# Mutating a nanobody against ribosome-binding factor A

Let's begin on the surface of bacterial ribosome-binding factor A, where a helix runs into a loop and then a strand, with another loop close by. This is the patch our nanobody covers. All structures and outcomes here are computational predictions, and none has been measured in an experiment.

Here is the target: MSQGSRRERVADLLRSELSELLTRTVKDPGLGFVTLTRVDLTADLQHARVYYTCIGDQQACQNSAKALERAAPFLRRQIGKRLHLKRIPELRFNFDESIGHHERIQELLDGLGLSAQANQATLNDDDAE

And our starting nanobody: QVQLQESGGGLVQAGGSLRLSCAKSGRSFIIITMGWFRQAPGKEREFVAAIRWNDGSTNYADSVKGRFTILRDKGMNTAYLQMNSLEPEDTAVYYCAANVYDPSTGNQEVFWGQGTQVTVSS

Backbone model:
């Protein structure tokens, strides 16, 4: 299984291009510390769910969400120019709860001593939200 | 590989000033945003300030607006936090964070500094 579906390949391309646009082009101070993790396209290719994580307190992450919403029409237009898609999906940004869960499981495994030794002093830095 | 080197903390009297710096090492990643968070004992880490690398736009927590200024030097891959009119409630460990982009993979990552103690005496 060396290839994904066309939908999966387009979704990954969208993730990569959106990440570059956020890096080089989007000018919004509220964006904060946002990382795009994955994109899901609907079967009809009309909507893209763009998943992200953020670092910060509740207010900072709310500001990031609002910044992404403000940027969505611009990002959609830029994606259309870059990728020459026949249909340009609408972008919806969703917080990626699966990544948070994954990191929590890894912390539990580390606490049992299955993967790492030594310093536990930094384990509490991202859990508070 | 990215590392963030922080400096500039210390002890200062109320009303005084300090300047923190945070330098990114490593040349394969592009900075998206740099900023500071702080954590006082027994409290949650809170956002302080951020600066976007591509245009220099800034955002501040309400508690520091007008007193703190975040700046960037793109050539040195370094952010600075100028902290004026310091108050005892500003006492905390200040952590630099950088959100970066890897153009070879299209992936983003976040890196944290080691933390710098700032203590404001009354």

We number each chain sequentially, without an antibody scheme. The nanobody's CDR1 and CDR2 meet the end of the helix and the following loop, CDR3 spans helix and strand, and the framework reaches target F33, I55 and G56.

Each design is made from, and compared with, the best so far, which we call the template.

## I32V/G35N

Our first design, I32V/G35N, ranks far lower. In CDR1, I32 rests on target T23, and G35 grazes target F33. The mutant has no reliable pose. Asparagine may crowd the space glycine leaves, but we cannot separate the mutations here.

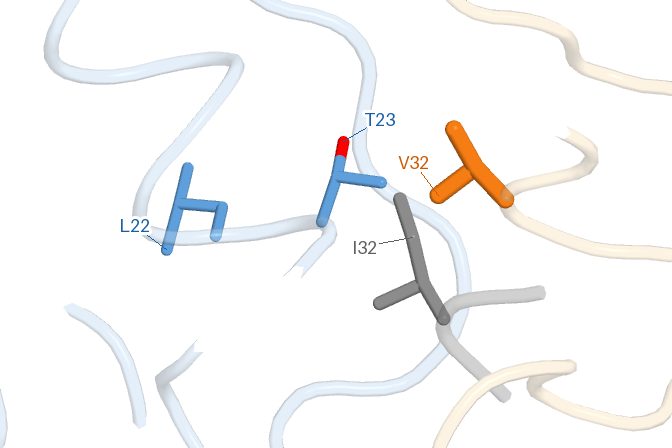
I32V beside target L22 and T23, with the old side chain gray, the new one orange and the target blue. In every panel, a dashed line is a polar contact in that particular model; the text goes by what most predictions agree on, which may be fewer bonds.

## N99Q/Q108L

N99Q/Q108L also ranks far worse. In CDR3, N99 lies against target F33 and hydrogen-bonds to the V34 backbone, while Q108 bonds to target S19 and the backbone of V34 and L36. Lengthening one amide and removing the other might disturb this arrangement, though no dependable pose emerges to tell us.

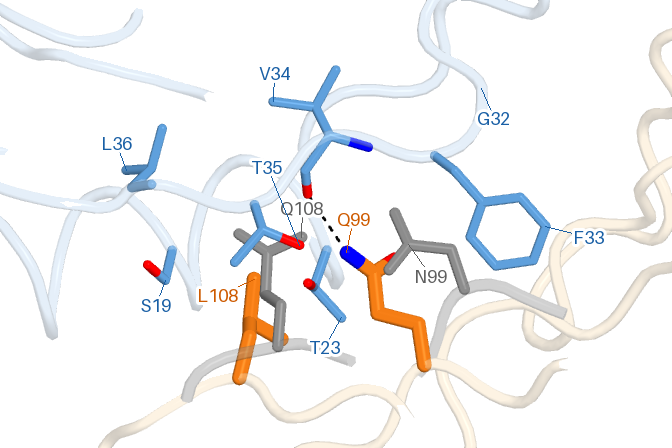
N99Q/Q108L with target S19, F33, V34 and L36.

## Y101F

Y101F ranks higher and becomes the template. Either CDR3 ring lies across S19, E20 and T23 of the target helix, so the hydroxyl appears dispensable. The pose shifts, bringing binder F47 against target G56 and binder R52 against target L31, which may explain the gain.

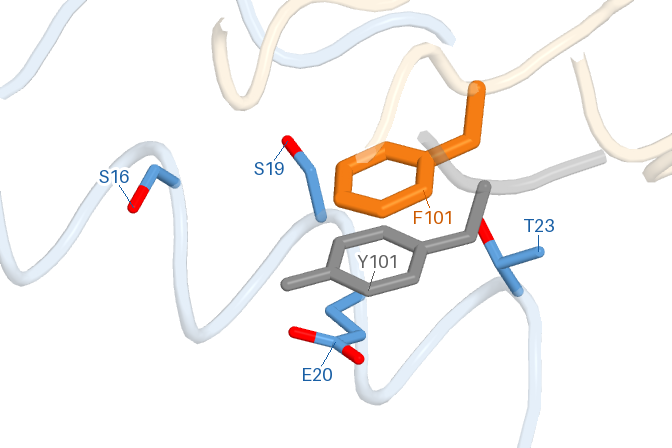
Y101F with target S16, S19, E20 and T23.

## E109A/V110I

With E109A/V110I we expect a stronger binder, and both mutations carry forward. CDR3 position 109 has no steady target contact before or after, and 110 stays on target I55 as the pose shifts. Isoleucine may fit that hydrophobic neighbor better, or losing the charge may help; the contacts don't decide it.

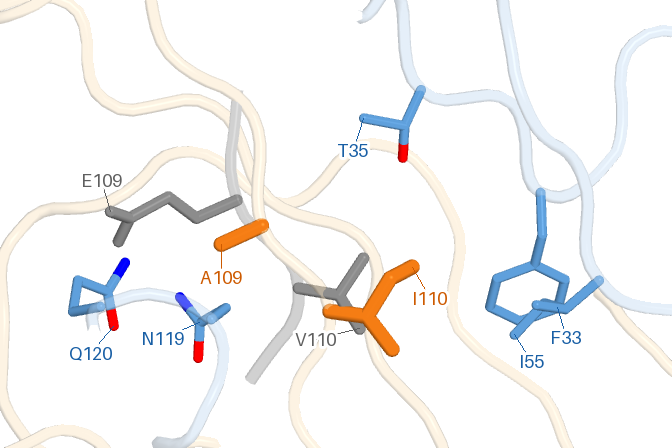
E109A/V110I with target F33, T35 and I55.

## A97M/N99D

A97M/N99D ranks far lower. Both original CDR3 residues sit against target F33, and the mutant cannot be placed with confidence. Methionine may be too bulky there, or aspartate's charge may be costly to bury beside the ring.

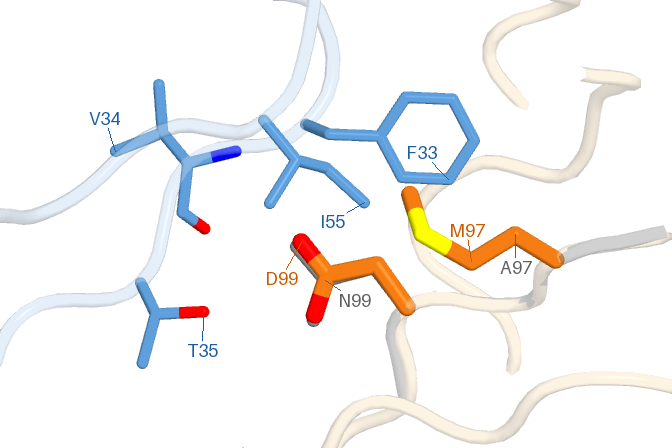
A97M/N99D laid onto the template's pose, with target F33, V34, T35 and I55.

## I110L

I110L leaves the ranking essentially unchanged, so we keep isoleucine. Leucine holds on to target I55 and also reaches F33. Apparently either hydrophobic shape serves, and an added contact need not mean a better design.

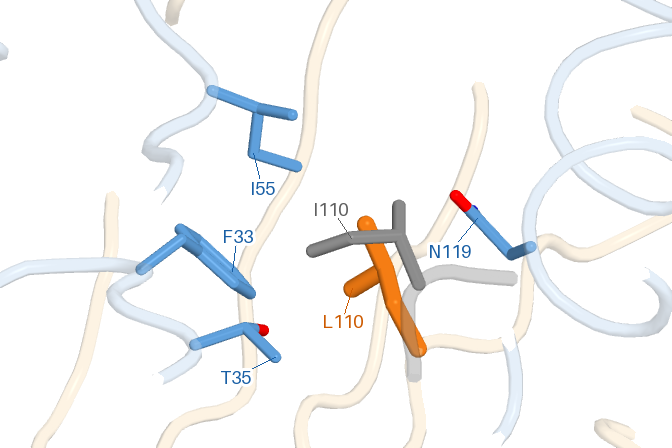
I110L with target F33, T35 and I55.

## N54Y

N54Y is expected to be a weaker binder. In CDR2, asparagine hydrogen-bonds to the backbone of target T23 and V26. Tyrosine instead leans on target R24, T25 and K27. The end of a helix often exposes backbone groups, and a small amide probably satisfies them better than a ring.

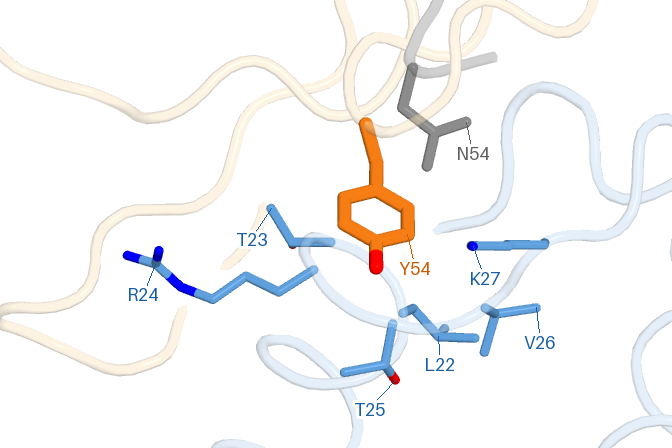
N54Y with target residues L22 through K27.

## S57T/A109Y

Next comes S57T/A109Y, which ranks far worse. In CDR2, serine rests on target P29, but threonine only brushes it. Binder Y109 finds no steady partner. The pose shifts, and binder T33 and R52 lose their packing against target G32 and L31, respectively. Either mutation could be loosening the hold on this loop.

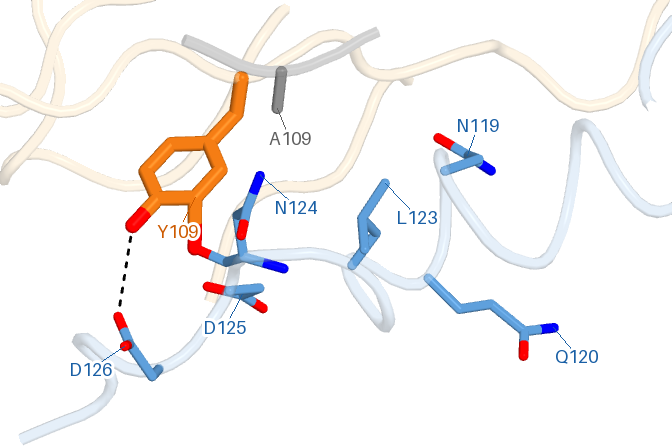
A109Y with target N119, Q120 and L123.

## A98G

A98G ranks about level with the template, and alanine stays. Either residue at this CDR3 position only skims target F33, so the methyl group seems to contribute little.

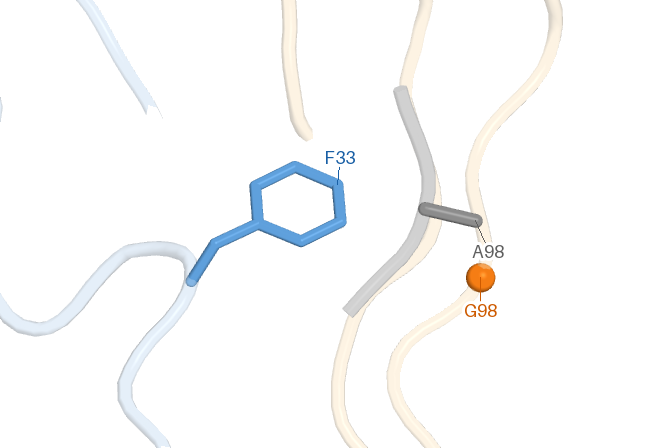
A98G with target F33.

## N99H/G106I

For N99H/G106I, the expectation is a much weaker binder. Histidine keeps target F33 and adds packing and a backbone hydrogen bond at V34. Further along CDR3, isoleucine meets target S16, but glycine's backbone bond to target R15 disappears.

As the pose shifts, binder R45 reaches target L109, while binder I30 leaves target T23 and binder T33 loses its bond and packing with target G32. Those losses plausibly outweigh the gains.

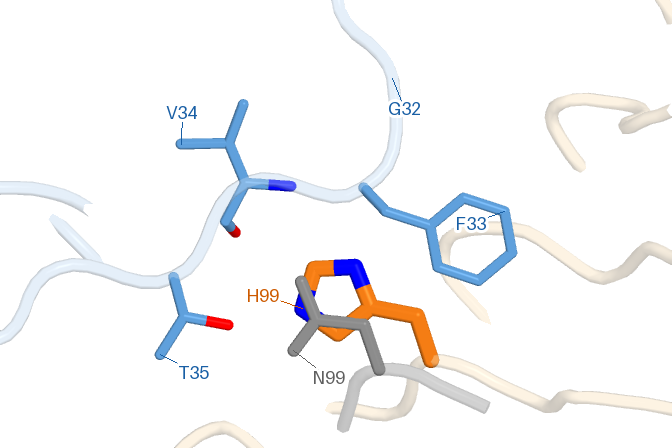
N99H with target G32, F33, V34 and T35.

## R52Q

R52Q ranks lower. This CDR2 arginine hydrogen-bonds to the backbone of target L22 and V26 and lies against L31. In the shifted pose, glutamine merely grazes the target loop. It probably lacks the reach and the array of donors that suit arginine to backbone carbonyls.

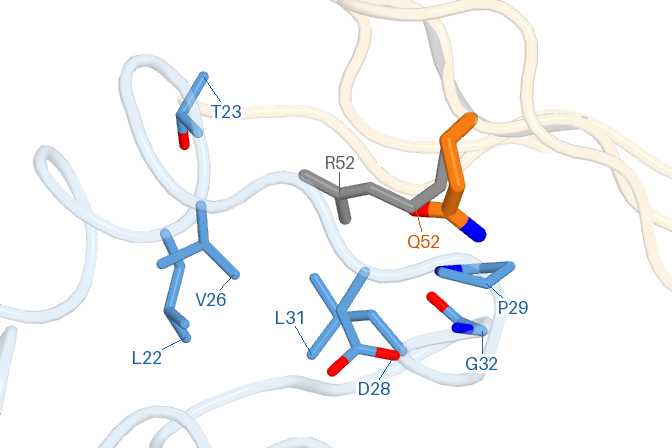
R52Q with target L22, V26, D28, P29 and L31.

## I32R/S57V

I32R/S57V ranks far below the template. Valine stays on target P29, and the new arginine keeps target T23, reaches L31 and bonds to the G32 backbone. But the pose moves: binder T33 loses its hold on target G32, and binder R52 trades the backbone of target L22 for that of D28. The new contacts may be displacing better ones.

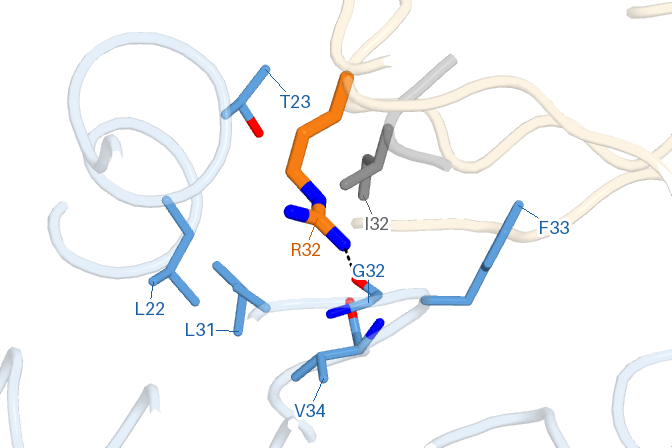
I32R with target T23, L31 and G32.

## R52F/S57D

R52F/S57D is expected to be a far weaker binder. There is no trustworthy pose to inspect, but phenylalanine cannot donate arginine's hydrogen bonds to the target backbone. Aspartate's charge near target P29 could also contribute.

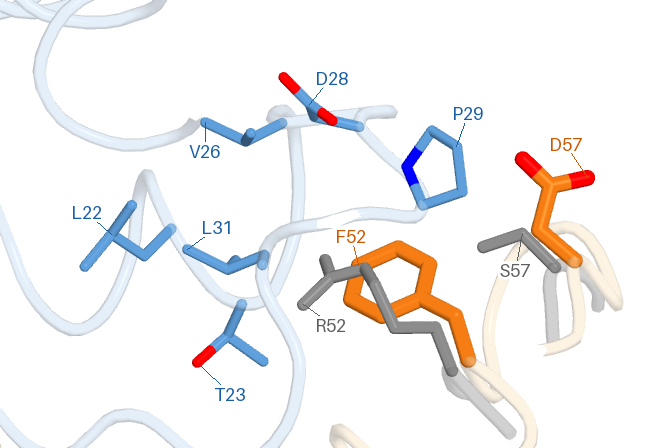
R52F/S57D with target L22, V26, D28 and P29.

## G106E/A109D

G106E/A109D ranks much worse. Glutamate keeps the backbone bond to target R15 and adds packing and a hydrogen bond with S16, while binder D109 has no steady partner. The contacts don't explain the drop; added negative charge or the loss of glycine's flexibility might.

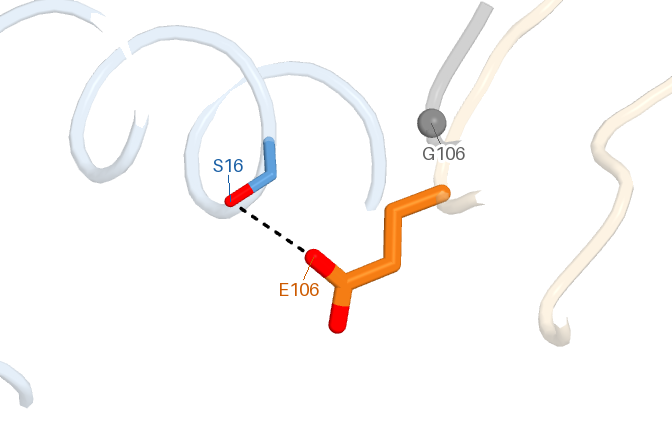
G106E with target S16.

## I32V/Q108M

I32V/Q108M ranks better and gives us a new template. Valine still rests on target T23. Methionine gives up glutamine's hydrogen bonds but stays against target S19 and T35, and binder I110 now reaches target F33.

So those bonds appear dispensable, and a flexible nonpolar chain may suit this spot, although neither mutation is tested alone. Valine's presence here also points to G35N as the likelier trouble in our first design.

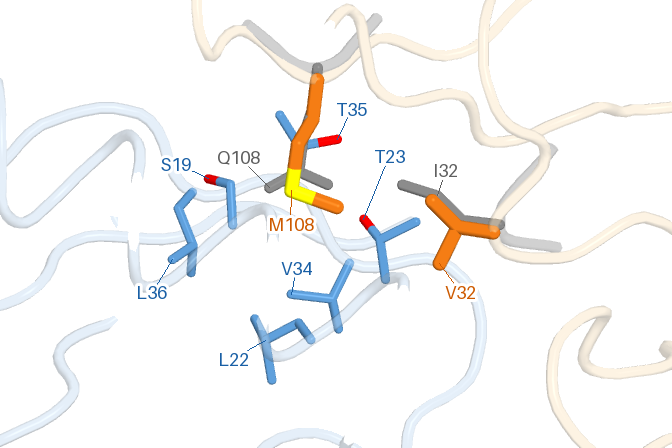
I32V/Q108M with target S19, T23, V34, T35 and L36.

## N107S

With N107S the ranking holds about steady, and we keep asparagine. Both side chains hydrogen-bond from CDR3 to target R15, so either small polar residue seems adequate.

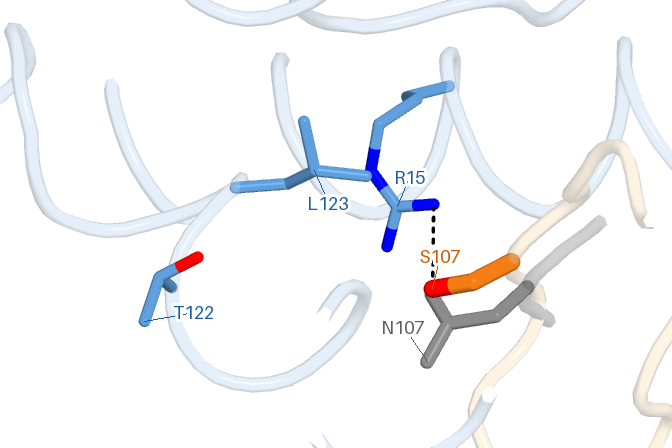
N107S with target R15, T122 and L123.

## I32V/Y101F/Q108M/E109A/V110I

Our best design overall carries I32V/Y101F/Q108M/E109A/V110I. It ranks far higher than the start, and its interface is predicted with confidence.

Here is its sequence: QVQLQESGGGLVQAGGSLRLSCAKSGRSFIIVTMGWFRQAPGKEREFVAAIRWNDGSTNYADSVKGRFTILRDKGMNTAYLQMNSLEPEDTAVYYCAANVFDPSTGNMAIFWGQGTQVTVSS

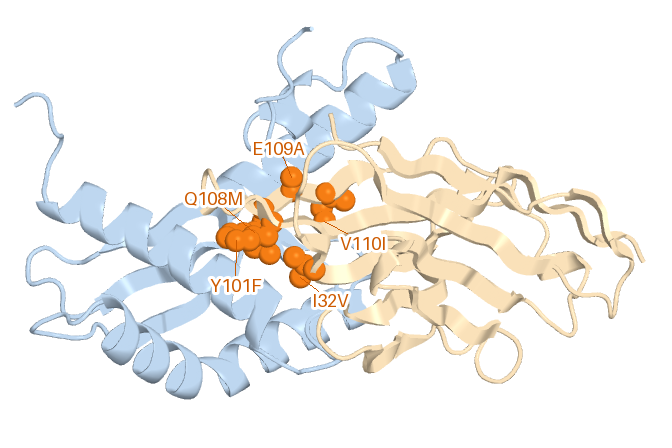
The final complex, with the target pale blue, the binder pale orange and side chains that differ from the start as orange spheres.

So what does this target want? The predictions favor a hydrophobic cover over target F33 and I55, supplied by binder F37, A50, A97, W112 and isoleucine or leucine at 110. Along the helix and strand, they favor binder F101, with V32 and M108 as a pair.

Where the target offers backbone, they favor well-placed polar side chains. The clearest cases are binder R52 and N54, with T33 and N99 also bonding in the final model. Target R15 is met by the binder's G106 backbone and by asparagine or serine at 107.

The predictions argue against giving up the backbone bonds made by binder R52 and N54, or dislodging T33. More tentatively, since these mutations come in pairs, they disfavor enlarging binder G35, A97 or G106, replacing S57 or N99, and adding acidic residues to CDR3. Throughout, judge a new contact by what it displaces elsewhere in the interface.